A helical minibinder against adenosylcobinamide kinase

The starting design was a four-helix minibinder set against adenosylcobinamide kinase from Eubacteriales. All structures were computed, not measured, and each outcome came from comparing predicted interfaces.

Target: MILVTGGAFQGKKEYVIRQFGISTQEMTDGAECSWDELRQCRCLVHFHLFIKRMMEGGEDPSDLCEILMEENPDLIIVTNEVGYGIVPIERFEREYREKCGRICCEIAKEAEEVHRVICGIGQVIKRA

Starting binder: GLSPEEEVRALAERHYDLMMRSFEYKEDVEDEIDEVMKELFELNENPEKRKALIELIKTEEFQNKYEEVERVINAN

Predicted complex (target, then binder):
Amino acid sequence: MILVTGGAFQGKKEYVIRQFGISTQEMTDGAECSWDELRQCRCLVHFHLFIKRMMEGGEDPSDLCEILMEENPDLIIVTNEVGYGIVPIERFEREYREKCGRICCEIAKEAEEVHRVICGIGQVIKRA
Amino acid sequence: GLSPEEEVRALAERHYDLMMRSFEYKEDVEDEIDEVMKELFELNENPEKRKALIELIKTEEFQNKYEEVERVINAN
Repeated sequence: MILVTGGAFQGKKEYVIRQFGISTQEMTDGAECSWDELRQCRCLVHFHLFIKRMMEGGEDPSDLCEILMEENPDLIIVTNEVGYGIVPIERFEREYREKCGRICCEIAKEAEEVHRVICGIGQVIKRA
Repeated sequence: GLSPEEEVRALAERHYDLMMRSFEYKEDVEDEIDEVMKELFELNENPEKRKALIELIKTEEFQNKYEEVERVINAN
């Protein structure tokens, strides 16, 4: 499992294409994908939005790291850094920020590599 | 001509400006953002410019800029 993180529009998709040889057709969008697509895809973009969709639908995302390690352990996960900025006033947005951050930390612990992308620059911050 | 430091700063500042225009001010600049990202990836192929960009993004100034961008995007 590989985690690629960074702010929105920092070039994470292009970085993944160049670094891992992933085509755009191999990228599944967490904002729209089904559970079956998530289990089978090589690369998931917008993982933070998949988490948000689960919570909006009343689902608990807390076990996502365990599920993915079991069902798609070679997945390349691309996600935004959802912990930046002011703390949201709304309860849902606070819970989302907290859960998303916790799940991404769990994934970072299990991932063999963690890459951070800023301004088109990828930095390997963990390598197993 | 511009030094590697001046060139990377100009491009990174343009990226920041376009991101703020897009998400804060709701301007339609998606094509301009795509163009700037292409230029950043091309710039990263030059070792001297890549090093200058890495040093720039580590500064408190640029960390604060990208945190502001993320705050704006997450508020929308």

The binder's first helix met the target's loop at F9, while the second lay against E14, Y15 and R18. The third covered target I118 and I121, and the fourth reached A8 and Y84. Each variant was compared with the parent sequence, meaning the best design up to that point. Changed positions always belong to the binder.

Variant 1 changed A to T at position 12, Y to W at 66 and E to Q at 67. A12 had grazed target C119, Y66 had touched Q10, I118 and C119, and E67 had met Y84. The calculation was indifferent. T12 still grazed C119, W66 kept only Q10, and Q67 made no lasting contact. Binder F62 moved against I118 and C119, perhaps offsetting the losses.

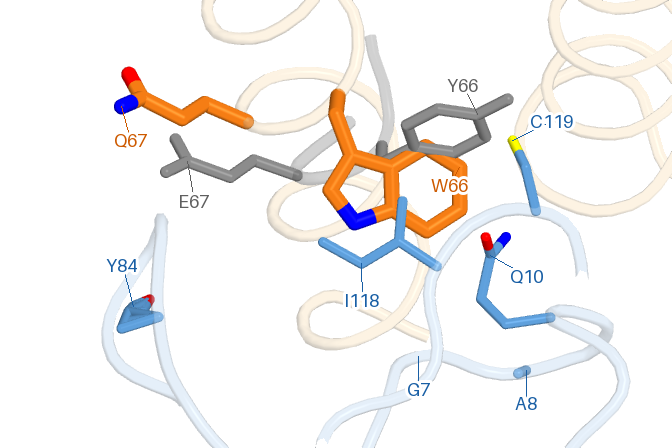
Y to W at 66 and E to Q at 67 near target Q10, Y84, I118 and C119, with old side chains gray, new ones orange and target residues blue. In every panel, a dashed line is a polar contact in that particular model; the text follows the consensus of the predictions, so the two can differ.

Variant 2 changed L to V at position 40 and L to R at 53, where the leucines had rested on target C119 and I121, respectively. It ranked about the same. V40 hardly reached the target, while R53 hydrogen bonded to the C119 backbone. New salt bridges to target K13 may have balanced reduced packing around I121.

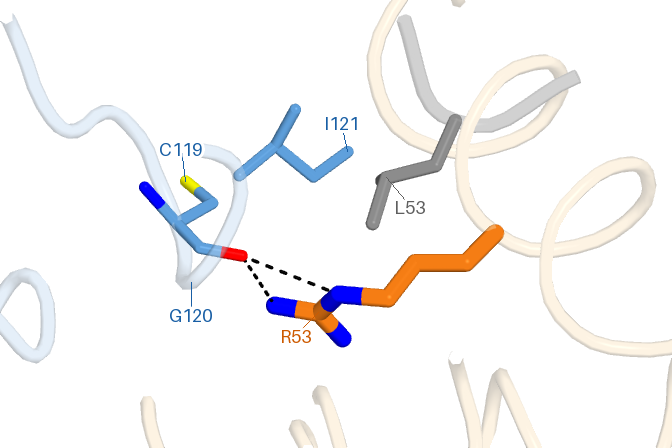
L to R at 53, beside target C119, G120 and I121.

Variant 3 changed M to F at position 19, R to I at 50 and R to K at 71, replacing residues that touched target F9, I121 and I86, respectively. A large predicted loss followed. The complex could not be modelled reliably, so contacts offered no explanation.

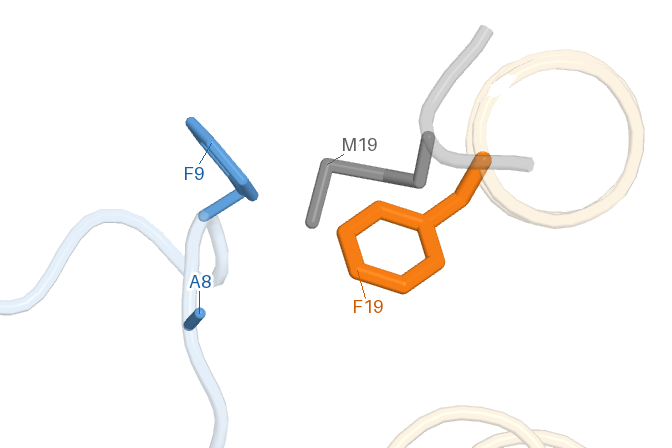
M to F at 19, beside target A8 and F9.

Variant 4 changed F to Y at position 23, whose ring lay against target F9. Predicted affinity was essentially unchanged. Y23 kept that contact, suggesting that the added hydroxyl mattered little.

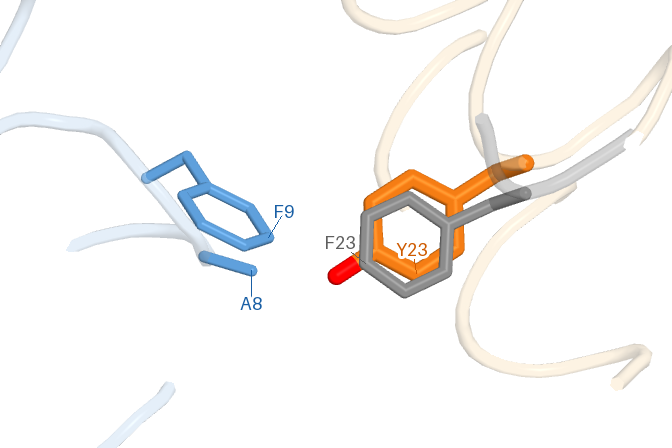
F to Y at 23, beside target A8 and F9.

Variant 5 changed E to Q at position 70. The glutamate had hydrogen bonded to the backbone of target A8 and leaned on Y84. The change was computed to be strongly favorable, and this became the parent sequence. Q70 kept both contacts and added G7. Binder Y66 gained a hydrogen bond to the G7 backbone and ceded C119 to F62, which also met I118. A neutral amide probably costs less to bury than a carboxylate, especially near the target's acidic E81.

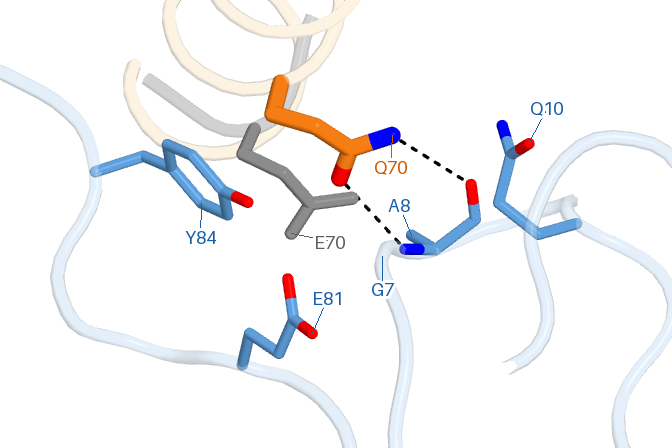
E to Q at 70, among target G7, A8, Q10, E81 and Y84.

Variant 6 changed F to W at position 23, again replacing the ring against target F9. The calculation showed no clear preference. W23 also rested on F9, so this site appeared to accept aromatic rings of different sizes.

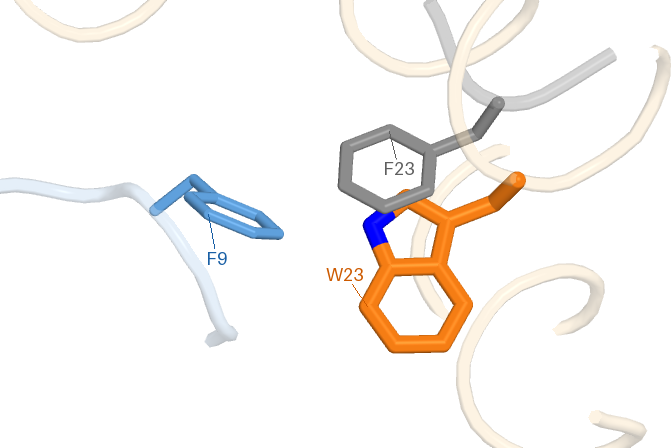
F to W at 23, beside target F9.

Variant 7 changed F to S at position 41 and I to W at 73. F41 had spanned target G11, E14, Y15, R18 and G120, and I73 had touched A8. The pair ranked worse. W73 reached F9 as well as A8, but S41 only brushed E14 and R18. Emptying the ring's broad seat was the likelier cause, although neither change was tested alone.

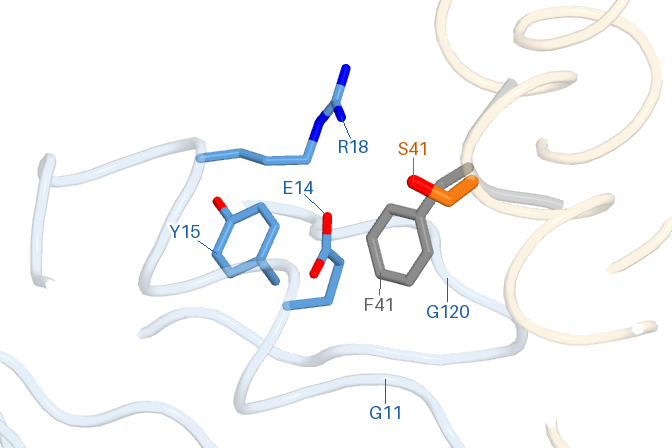
F to S at 41, among target G11, E14, Y15, R18 and G120.

Variant 8 changed M to W at position 19, F to Q at 41 and F to M at 62. These residues had covered target F9, the patch around Y15, and I118 with C119, respectively. Predicted affinity decreased sharply, and no dependable binding arrangement emerged. Disturbing several hydrophobic contacts together may have been too much.

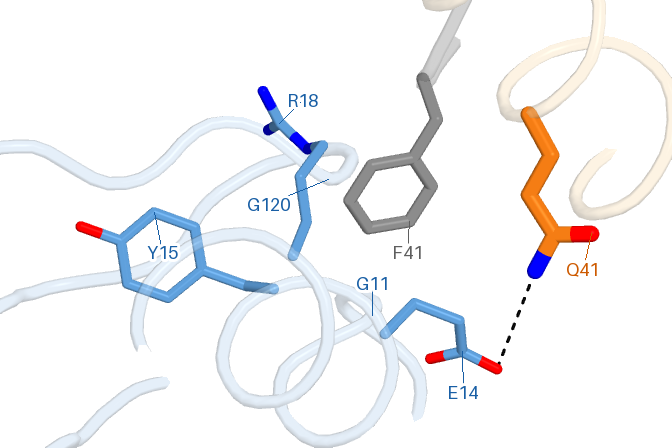
F to Q at 41, among target G11, E14, Y15, R18 and G120.

Variant 9 changed I to Y at position 57, which had sat against target I118 and I121. The calculation disfavored it. Y57 traded I121 for C119, and binder F62 lost I118. Despite some new contacts elsewhere, binder H15 lost its hydrogen bond to F9 and E45 its salt bridge to R18. The larger ring probably shifted the whole binder.

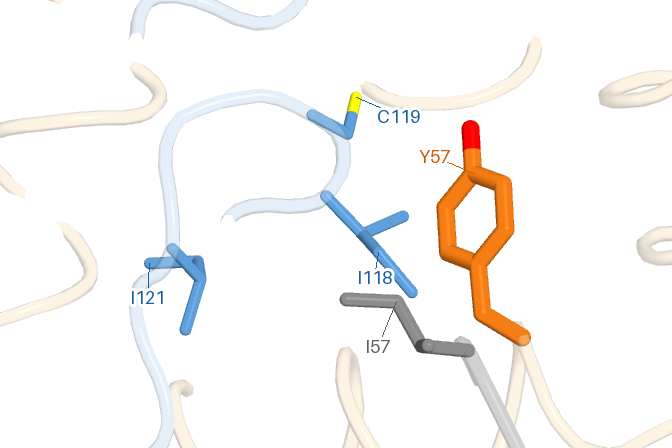
I to Y at 57, beside target I118, C119 and I121.

Variant 10 changed M to N at position 19, N to Y at 44 and E to M at 67, whose target partners had been F9, I121 and Y84, respectively. It ranked far worse. Y44 and M67 kept their partners, but N19 scarcely reached F9. A short polar residue plausibly covered that ring poorly, though the other changes may have contributed.

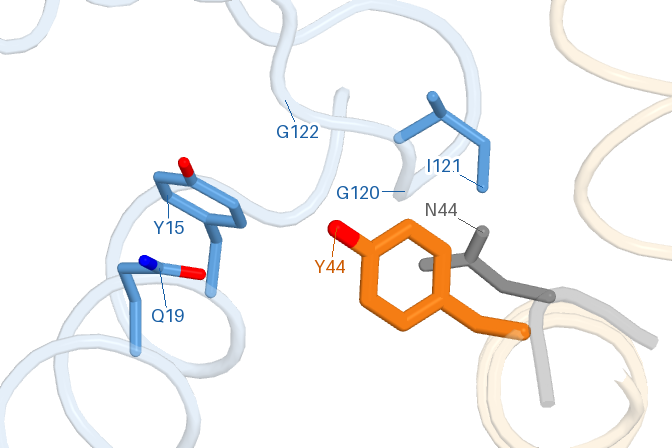
N to Y at 44, near target Y15, G120 and I121.

Variant 11 changed F to M at position 41, F to N at 62 and Q to M at 70. The old residues had engaged the target's Y15 patch, I118 with C119, and G7, A8 and Y84, respectively. The combination was computed to be highly unfavorable. Its placement was too uncertain to assign blame among the lost rings and amide.

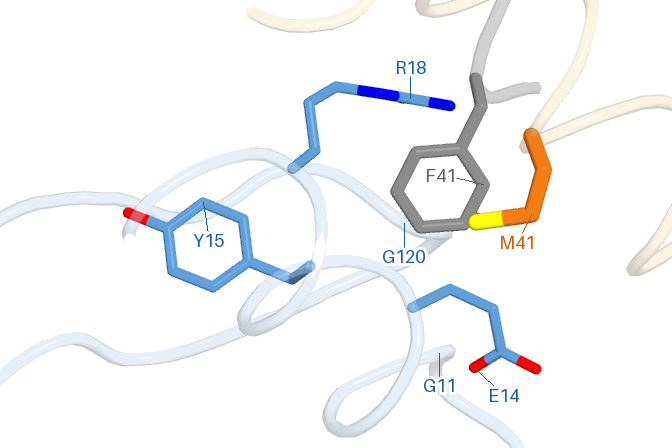
F to M at 41, among target G11, E14, Y15, R18 and G120.

Variant 12 changed Q to V at position 63, Y to W at 66 and N to F at 74. Q63 had grazed target I118, and N74 had grazed E81 and Y84. Y66 had hydrogen bonded to G7 and E81 while touching Q10, Y84 and I118. The predicted loss was large. V63 made no stable contact, F74 met V82, and W66 exchanged the tyrosine's hydrogen bonds for one to Q10. Tryptophan had been tolerated in variant 1, so any harm from it probably depended on neighbors such as Q70.

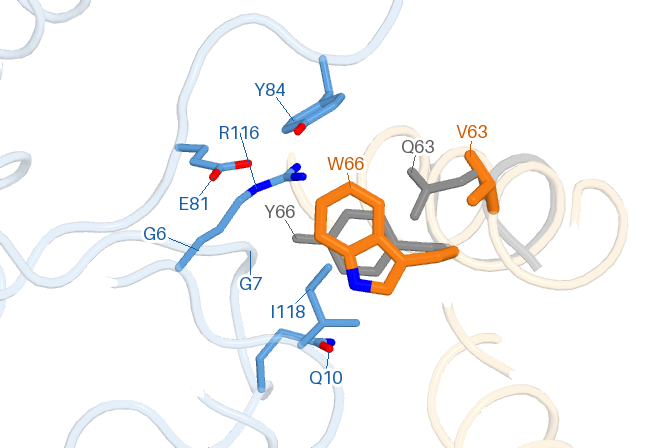
Y to W at 66 and Q to V at 63, near target G7, Q10, E81, Y84 and I118.

Variant 13 changed H to N at position 15, N to R at 44 and F to M at 62. H15 had hydrogen bonded to the target's F9 backbone, N44 had touched I121, and F62 had covered I118 and C119. The calculation strongly disfavored the set. Without a trustworthy model of the complex, the cause remained open.

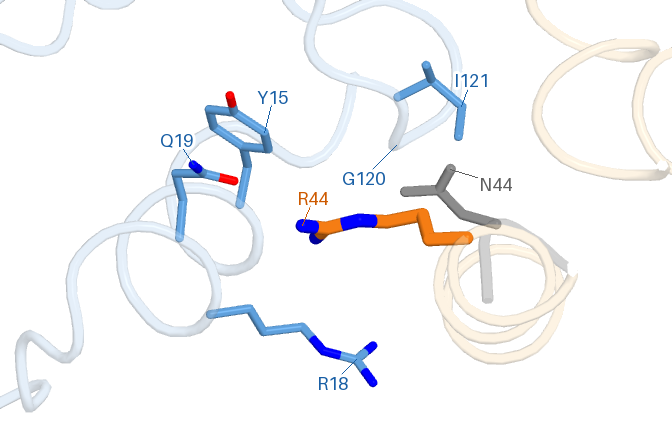
N to R at 44, near target Y15, R18, G120 and I121.

Variant 14 changed Q to F at position 70, replacing the amide that bonded to target A8 between G7 and Y84. Predicted affinity decreased steeply, and the binder found no convincing position. A rigid ring without hydrogen bonding groups probably could not fit against this stretch of backbone.

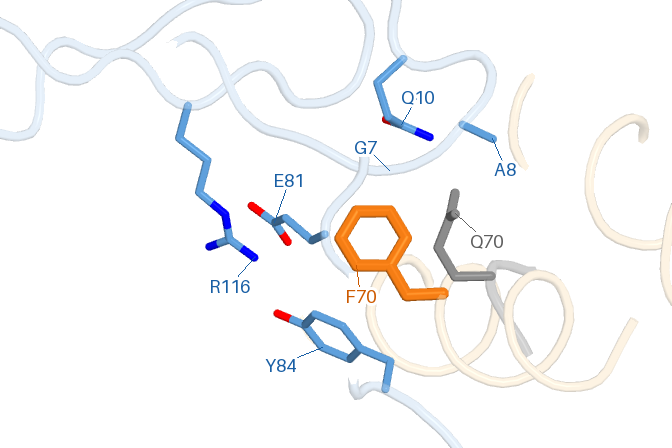
Q to F at 70, among target G7, A8, Q10, E81 and Y84.

Variant 15 changed S to N at position 22, which had no regular target partner, and R to Q at 71, which lay on target Y84 and G85. The result was a predicted gain, and both changes entered the parent sequence. N22 remained free and Q71 kept the same partners, so their own contacts did not explain it. Elsewhere, binder I33 met F9 and N44 hydrogen bonded to the G120 backbone, hinting at a small repositioning.

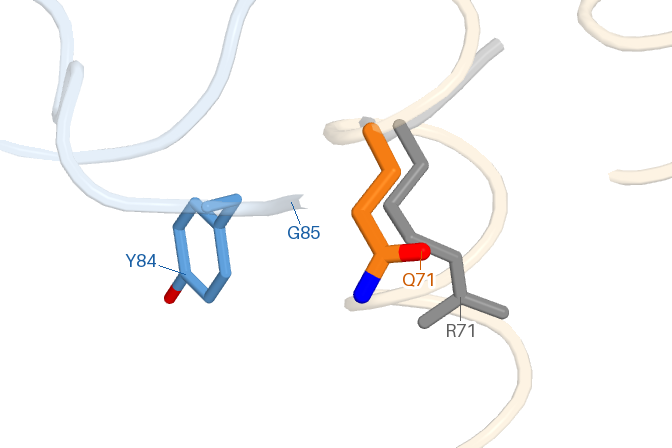
R to Q at 71, beside target Y84 and G85.

Variant 16 changed R to F at position 50 and Y to W at 66. R50 had touched target I121, while Y66 had bonded to G7 and E81 and met Q10, Y84 and I118. The pair ranked much worse and gave no reliable complex. Crowding by W66 beside Q70 would fit variant 12, but F50 could also have been responsible.

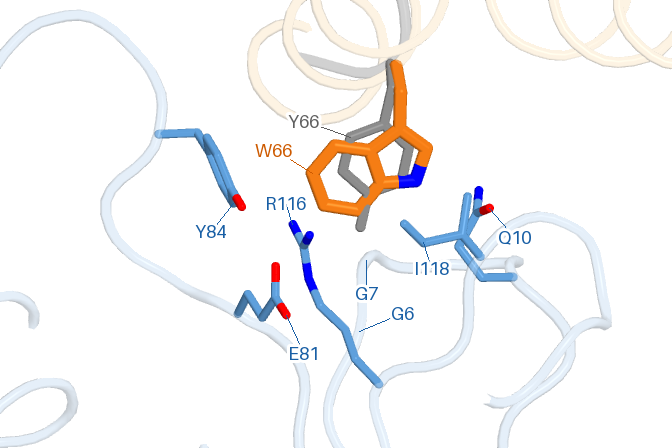
Y to W at 66, among target G7, Q10, E81, Y84 and I118.

Variant 17 changed E to A at position 7, Y to D at 66 and N to Q at 74. E7 had no consistent target contact, Y66 held the network just described, and N74 had only skimmed target E81, V82 and Y84. The calculation favored the set, and all three were kept. A7 stayed clear and D66 merely brushed Q10 and Y84. Q74, however, hydrogen bonded to the backbones of E81, G83 and Y84, and binder Y16 gained a hydrogen bond to Q10. Glutamine's extra reach may have outweighed the lost tyrosine contacts, although no variant isolated it.

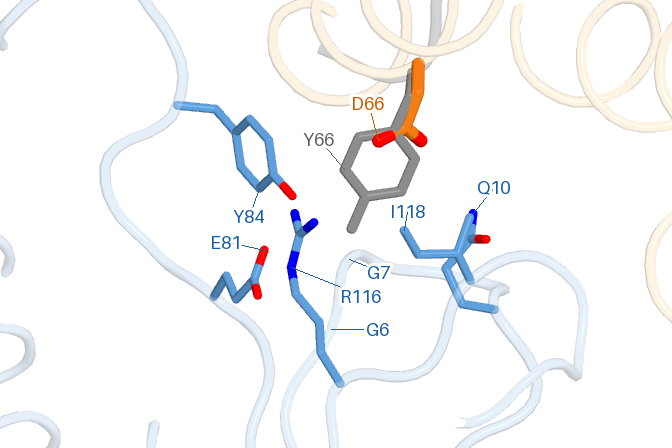
Y to D at 66, among target G7, Q10, E81, Y84 and I118.

Variant 17 was the best design overall and ranked far better than the start. Its confidently predicted interface carried A7, N22, D66, Q70, Q71 and Q74.

Final binder: GLSPEEAVRALAERHYDLMMRNFEYKEDVEDEIDEVMKELFELNENPEKRKALIELIKTEEFQNKDEEVQQVIQAN

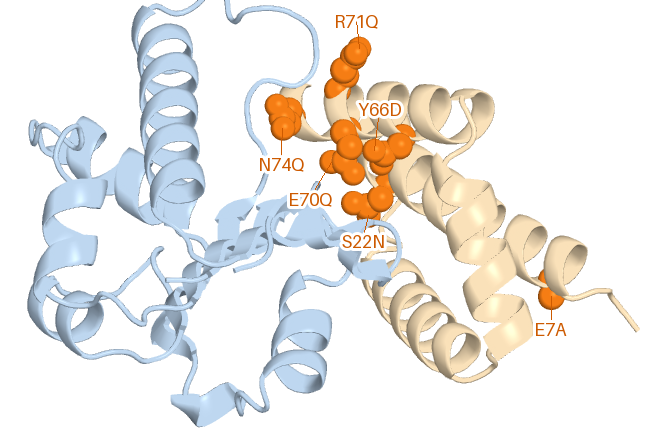
The final complex, with the target pale blue, the binder pale orange and side chains that differ from the start as orange spheres.

The predictions favored hydrophobic cover for the target's nonpolar patches and neutral amides for its loop backbones. On the binder, this meant M19 and an aromatic residue at 23 against target F9, F41 across the Y15 patch, and compact I57 with F62 against I118. Binder H15 and E45 added polar links to F9 and R18. The clearest preference was glutamine at 70, beside target G7, A8 and Y84, while glutamines at 71 and 74 belonged to favorable combinations. Tyrosine at 66 was dispensable in the final setting. The calculations argued against glutamate or a ring at 70 and tyrosine at 57. Less certainly, because these were never tested alone, they discouraged replacing M19, F41 or F62, or placing tryptophan at 66 alongside Q70.